Designing a minibinder against the potassium uptake protein TrkA

The target is TrkA from Bacillota, a regulatory component of the Trk potassium uptake system. The sequence used here may represent a single domain of the protein.

Target sequence: MYIIIIGCGRLGSMLAEDLSDSGHNISIVDREAKNLATLGSGFNGLRIKGIEFDNDILIEAGIKNADYIISATPDDNINITVALIAKRIFQVPRIIARINDPKKKRVYDGLGIETINPTELSVYILKSRIEENPK

Starting minibinder, 90 residues: MELEEFFEEFEEELEILRELADSSDGEAARLYRQMAEILEELAELARRYGDEDPEDREDAIDLFATTYILFKRVARRDRARSRRRRRRRR

In silico complex, binder last:
Amino acid sequence: MYIIIIGCGRLGSMLAEDLSDSGHNISIVDREAKNLATLGSGFNGLRIKGIEFDNDILIEAGIKNADYIISATPDDNINITVALIAKRIFQVPRIIARINDPKKKRVYDGLGIETINPTELSVYILKSRIEENPK
Amino acid sequence: MELEEFFEEFEEELEILRELADSSDGEAARLYRQMAEILEELAELARRYGDEDPEDREDAIDLFATTYILFKRVARRDRARSRRRRRRRR
């Protein structure tokens, strides 16, 4: 698959390396070169320095031919804005936006944007482990 | 604060994207028109929440304002680039 990852923080960089190791074609975007530099020497994808919601940067990342885009920055507003651009302007088939604050979840659902909340997922897993092993 | 007054204020700002689309060619013009369509969809969503659910309305208005600010930053940069290109071609 051709996959675009927006944000090269811990989530984005780990996802990019893992998917690249699995043989996918990866483009990763971050506005800060130091974040892109954290990618290991085994990463064979495209590193793009630029503003995450800039259409020219997204086109440089290959959004017109992307099968998947994941917006994975720490900023929920950037993540949702990128998802809207991907959905409405470029008609990317699969889009997932990271959110950290579930407050606006109903608004995102109304826009048809698939979201993932890493904190809620972690809570779900931890609660399952605690209740599986009482004592 | 009245929802109508809020959108009247932003209607003038939304015209900036439409003018940029009108003064652009090809794909750039299409992209700016689509940005304007996204903002119109967000405004419509905010209107649907009305007064009966003020938290959802506030959240939709906040998303509209945030998305608009991000789009406006791109539009301002592109206008500056376009002006520099025209000067060099003279």

The site is largely helical. Nonpolar target residues, including F53, I80, L84, I85, I89 and L111, are accompanied by the acidic D54 and D56 and the basic R88, K103, K104 and R106. The starting binder meets this surface mainly with its second and third helices. All structures and binding outcomes described here are computed, and none has been measured experimentally. Each round applies one or more edits to the current lead, the best design up to that point.

1. The first round combines L45->A, Y49->E and R77->K. Binder L45, in helix 2, rests against target L111, the loop residue Y49 grazes target R106 and V107, and R77, in helix 3, forms salt bridges with target D54 and D56. Carrying these edits, the modelled complex appears less stable than the starting one. No reliable pose emerges, so the loss of nonpolar bulk at positions 45 and 49 is only a possible cause.

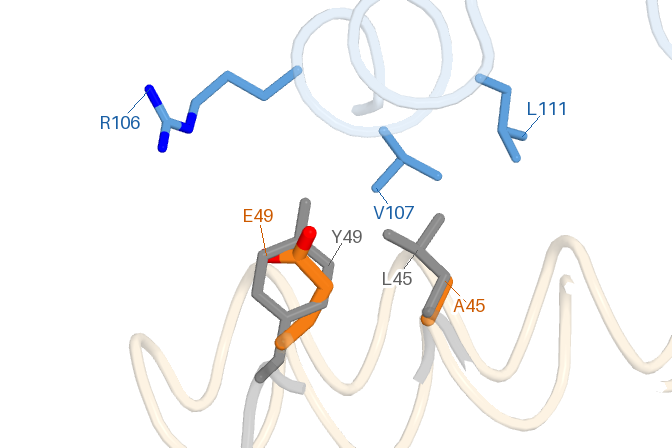
Edits L45->A and Y49->E near target R106, V107 and L111, with old side chains in gray, new ones in orange and target residues in blue. Here and below, any dashes link polar atoms that lie close in one sampled model; the text goes by what most predictions agree on, which may be fewer bonds.

2. The edit E41->R reverses the charge of a helix 2 residue that pairs with target R88. Predicted affinity turns out lower, and the edit is dropped. The variant cannot be placed with confidence, but it probably exchanges an attraction for repulsion between arginines.

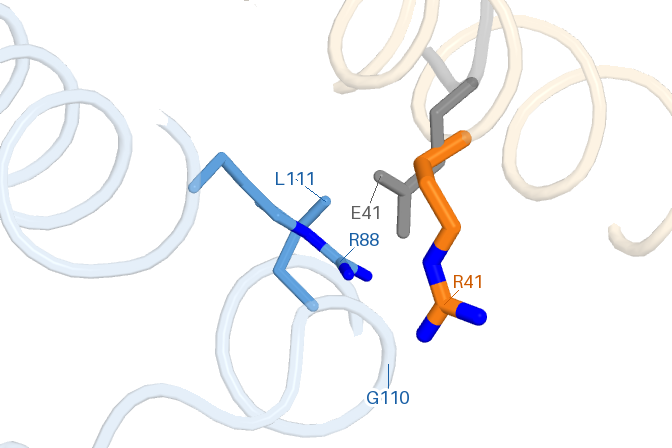
Edit E41->R with target R88, G110 and L111.

3. In helix 3, A60->N enlarges a residue that only brushes target V107. In this variant, the association is predicted to be weaker than in the current lead. Its geometry is uncertain, although a larger, polar amide may be hard to accommodate beside a valine.

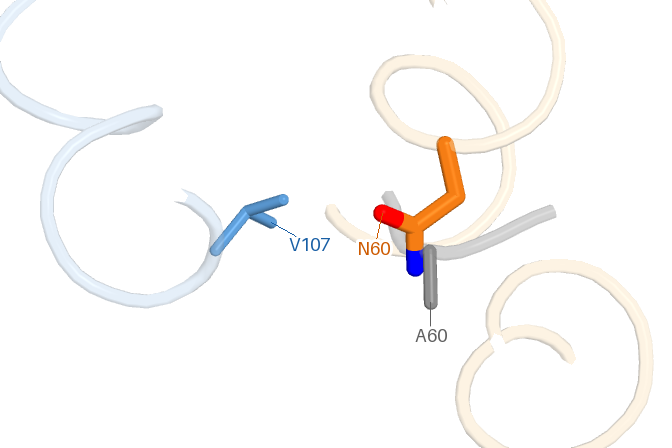
Edit A60->N beside target V107.

4. The edits E41->M and T66->I place nonpolar side chains at the partner of target R88 and at a helix 3 position lying against target N77. Grafting them onto the current lead loosens its predicted grip. There is no dependable pose to inspect. Loss of the salt bridge would agree with round 2, but T66->I may also contribute.

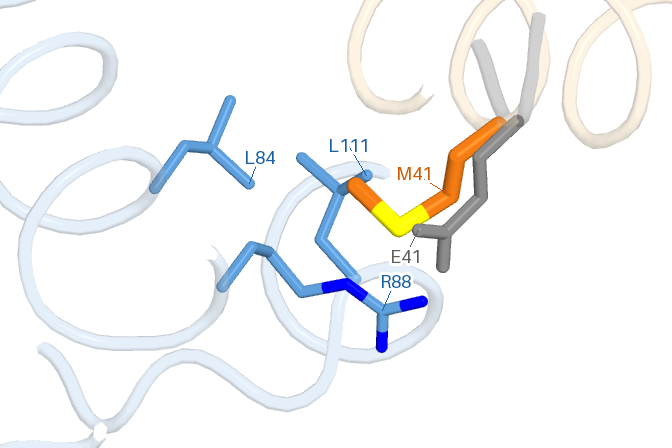
Edit E41->M with target L84, R88 and L111.

5. Next, E27->Q and E41->L neutralize helix 2 glutamates that pair with target K64 and R88, respectively. The pair probably hurts predicted binding and is not kept. The new contacts are unresolved. Every replacement of binder E41 removes the charge facing target R88, which suggests that this pairing matters, though only round 2 tests the position alone.

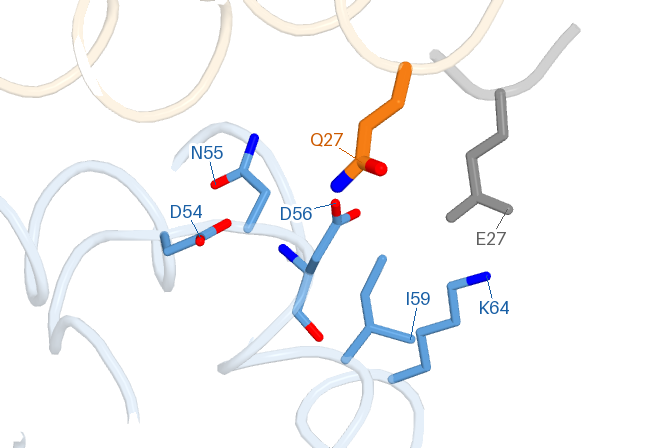
Edit E27->Q, with the variant laid onto the earlier design's pose, and target D54, N55, D56, I59 and K64.

6. This round joins D53->E, T67->Y and R77->L. The binder's loop residue D53 lightly touches target R106, T67 in helix 3 skims target T81 and L84, and R77 pairs with target D54 and D56. With these edits, the computed complex appears less stable than the current lead. A tyrosine may be too bulky for position 67, but without a trustworthy pose the cause remains open.

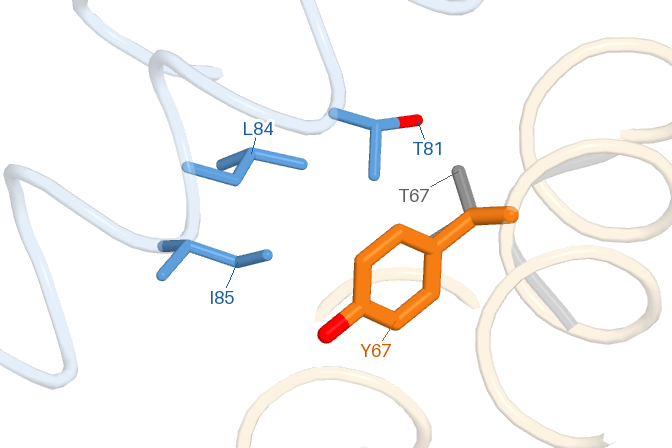
Edit T67->Y with target T81, L84 and I85.

7. The edits Q34->S and L70->E alter a helix 2 residue lying on target I89 and a helix 3 residue lying on target F53 and T81. Computed affinity comes out lower, so the starting design remains the current lead. No clear binding mode is found. A carboxylate beside a phenyl ring would plausibly be costly to strip of water, and serine may fall short of target I89.

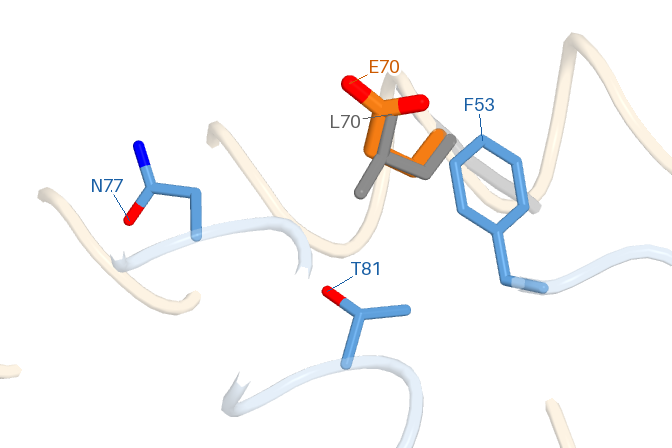
Edit L70->E with target F53, N77 and T81.

8. Helix 3 receives L70->A, V74->Q and R77->L. Binder L70 and V74 both contact target F53, L70 also meets target T81, and R77 bridges to target D54 and D56. The variant is predicted to bind more strongly and becomes the current lead. Binder A70 retains the contact with target F53, Q74 lies against target N55 and hydrogen bonds to its backbone, and L77 has no lasting partner. Elsewhere, binder L31 and Y49 settle onto target I89 and V107, and Q34 bonds to the backbone of target R88, while salt bridges to target K64 and K104 disappear. The new hydrogen bonds may outweigh the lost charge pairs, but no single edit can be credited.

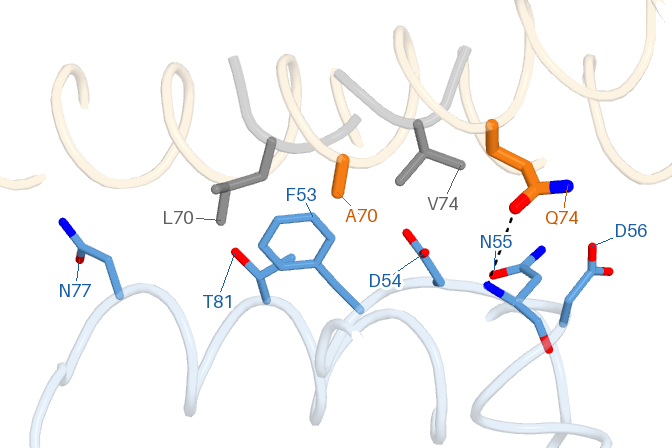
Edits L70->A and V74->Q with target F53, D54, N55, D56, N77 and T81.

9. The edits are Q34->R, I38->M and R73->D. In helix 2, binder Q34 and I38 each engage target R88 and I89, while R73 in helix 3 now forms a salt bridge with target D54. Adding these edits greatly loosens the modelled grip, and they are discarded. Binder R34 preserves the glutamine's contacts and M38 reaches further, to target L84 and I85, but D73 only grazes target F53. An acid near target D54 is a likely liability, as is the new approach of binder D78 to target D56. A hydrogen bond and a salt bridge gained elsewhere do not appear to compensate.

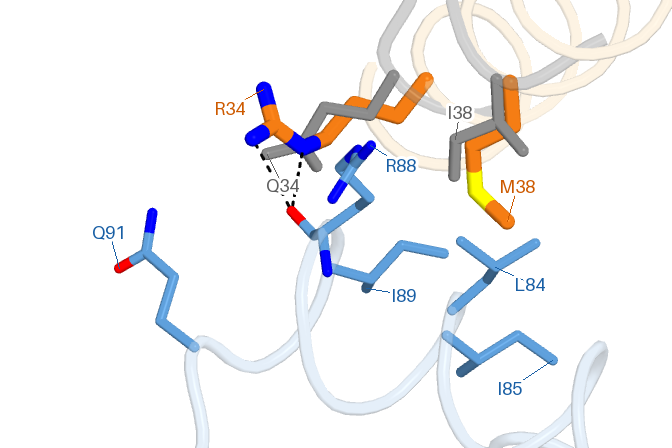
Edits I38->M and Q34->R with target L84, I85, R88, I89 and Q91.

10. The edit D59->L replaces a helix 3 aspartate that rests against target K104. It helps predicted binding and is carried forward. Binder L59 contacts target K103, K104 and V107, and its backbone hydrogen bonds to target Y108. Binder E55 and E27 gain salt bridges to target K103 and K64, while D53 loses one to target R106. Lysine carries its charge on a long hydrocarbon stem, which probably explains why a leucine suits this basic patch.

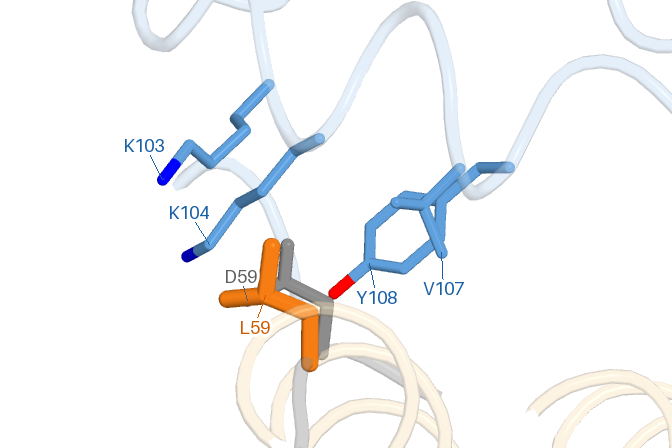
Edit D59->L with target K103, K104, V107 and Y108.

11. Here T67->Q lengthens a residue now hydrogen bonded to target T81, and Q74->N shortens the one bonded to the backbone of target N55. Carrying both, the modelled complex appears far less stable than the current lead. Binder N74 adds hydrogen bonds to target F53 and N55, whereas Q67 touches target T81 and L84 without the threonine's bond. Binder I38 and L42 also lose contact with target I89 and L84, respectively. As in round 6, a larger residue at position 67 may disturb the fit, although the edits are not separated.

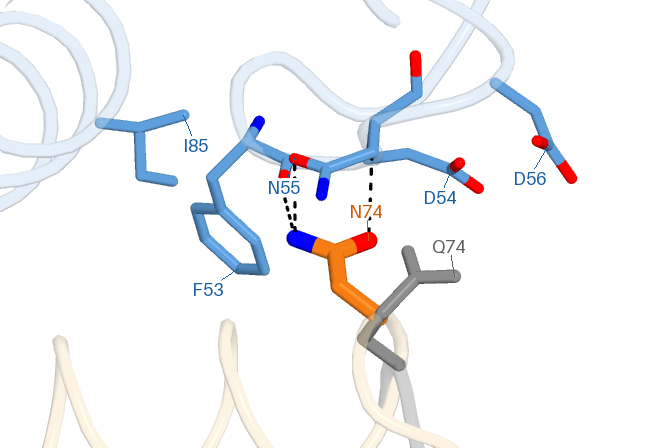
Edit Q74->N with target F53, D54, N55, D56 and I85.

12. The edits Q34->W and R81->A replace a glutamine that touches target I89 and bonds to the backbone of target R88, and a helix 3 arginine paired with target D56. Predicted affinity turns out lower, and neither is kept. Binder W34 still lies on target I89 but lacks the hydrogen bond, and A81 makes no persistent contact. Either lost polar interaction could account for the decline.

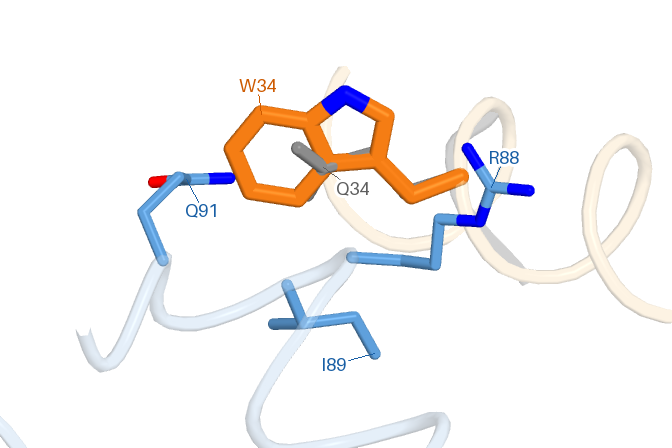
Edit Q34->W with target R88, I89 and Q91.

13. This round pairs L17->F with D56->A. Binder L17, in helix 1, has no regular contact with the target, while binder D56, in helix 3, pairs with target R106 and touches target V107. In this variant, the computed association is stronger, and it becomes the current lead. Binder F17 remains off the interface and A56 only brushes target K103 and V107. Binder D53 gains a salt bridge to target K103, but E27 and L59 release target K64 and V107, respectively. These contacts do not readily explain the improvement.

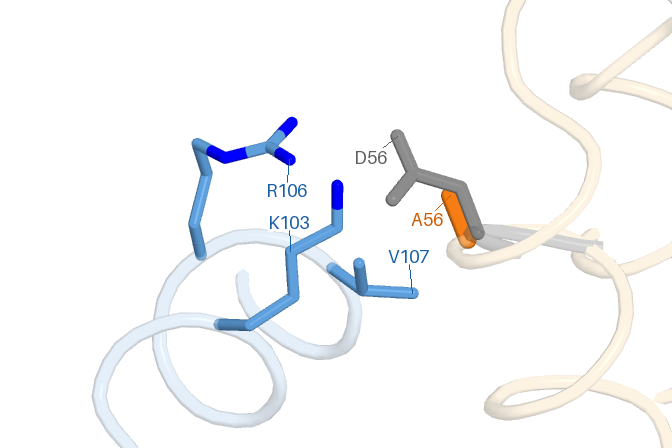
Edit D56->A with target K103, R106 and V107.

14. The edits are Q34->K, E52->K and R73->Y. Binder Q34 lies on target I89, the loop residue E52 has no stable target partner, and R73 pairs with target D54. Grafting them onto the current lead leaves its predicted grip about the same, and they are not adopted. Binder K34 only skims target R88 and I89, K52 stays free, and Y73 spreads across target I51, F53 and D54. Aromatic packing may make up for the lost salt bridge.

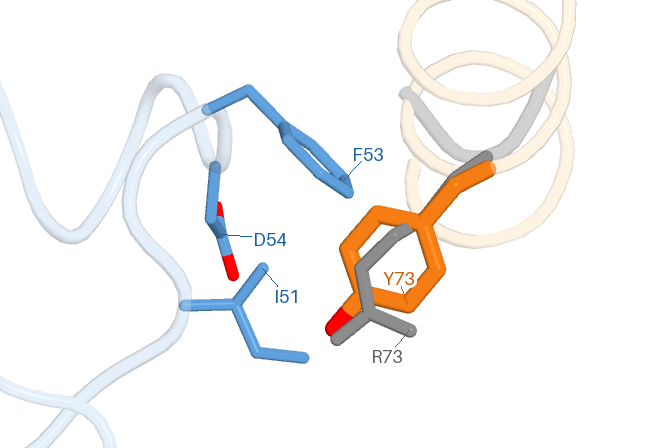
Edit R73->Y with target I51, F53 and D54.

15. Consider next Y49->L, A56->L and R73->V. Binder Y49 rests on target V107, A56 grazes target K103 and V107, and R73 engages target D54. Together the edits hurt predicted binding and are set aside. Both leucines reach target R106, and V73 touches target F53. Despite other gains nearby, binder D53 loses its salt bridge to target K103, and L59 its backbone bond to target Y108. This rearrangement may be costly, and valine may be too small to offset the loss of arginine as tyrosine seems to.

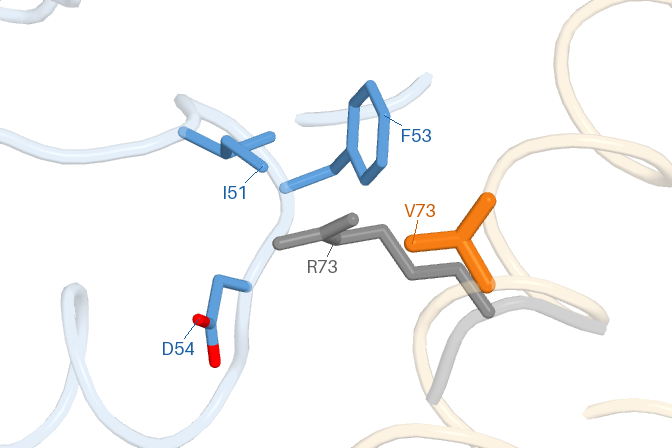
Edit R73->V with target I51, F53 and D54.

16. In helix 3, L59->S and L63->W replace one leucine lying on target K103 and K104 and another lying on target N77, I80 and Y108. With both edits, the computed complex appears far less stable than the current lead. Binder S59 retains only target K104, while W63 adds target V107 and L111 and a hydrogen bond to target N77. Removing the leucine favored in round 10 is a likely cost, and the tryptophan may crowd the interface despite its wider reach.

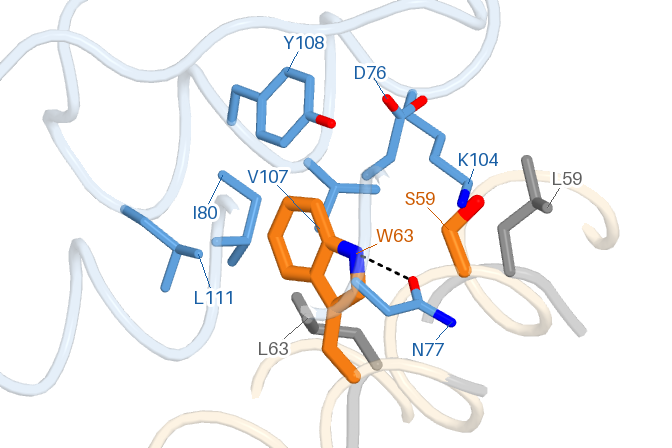
Edits L63->W and L59->S with target N77, I80, K104, V107, Y108 and L111.

17. The edits L45->Q, Y49->A and D53->A affect helix 2 and the following loop. Binder L45 and Y49 cover target L111 and V107, and D53 pairs with target K103 and R106. Predicted affinity turns out far lower, and the current lead stands. Binder Q45 makes only glancing contacts, neither alanine holds the target, and E55 also releases target K103. The combined loss of nonpolar packing and charge pairing probably undermines this end of the interface.

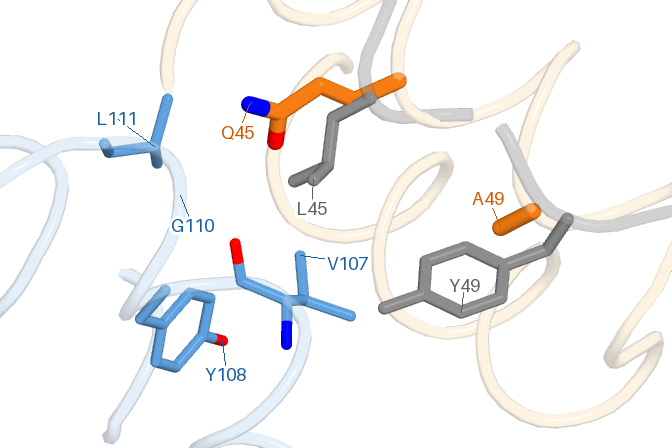
Edits L45->Q and Y49->A with target V107, Y108, G110 and L111.

The best design overall is that of round 13, which carries L17->F, D56->A, D59->L, L70->A, V74->Q and R77->L. It is predicted to bind far better than the starting design, and its interface is modelled with confidence.

Final sequence: MELEEFFEEFEEELEIFRELADSSDGEAARLYRQMAEILEELAELARRYGDEDPEARELAIDLFATTYIAFKRQARLDRARSRRRRRRRR

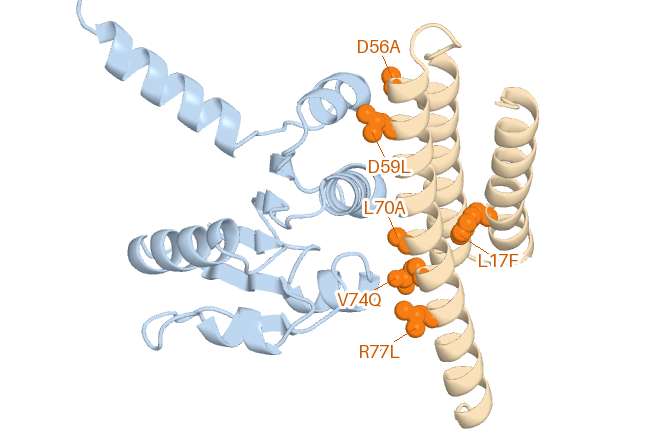
The whole final complex, with the target in pale blue, the binder in pale orange and side chains that differ from the start as orange spheres.

The predictions favor a binder with a nonpolar face spanning two helices. Binder L31, I38, L42, L45 and F71 together cover target L84, I85, I89 and L111, with Y49 on target V107 and L63 on target I80 and Y108. Leucine at binder position 59, against target K103 and K104, is the only gain traced to a single edit. Small residues appear to suit binder positions 56, 60, 67 and 70, with T67 hydrogen bonding to target T81, while glutamine at position 74 reaches the backbone of target N55.

Around this face, the models favor complementary charges: binder E41 opposite target R88, binder D53 and E55 at the patch around target K103, and binder R73 and R81 opposite target D54 and D56. Tyrosine may be an acceptable alternative at position 73. The predictions disfavor arginine at binder position 41 and asparagine at 60. Less certainly, because the edits come in groups, they also disfavor acids at 70 or 73, larger side chains at 63 or 67, and small or polar replacements at 45, 49 or 59.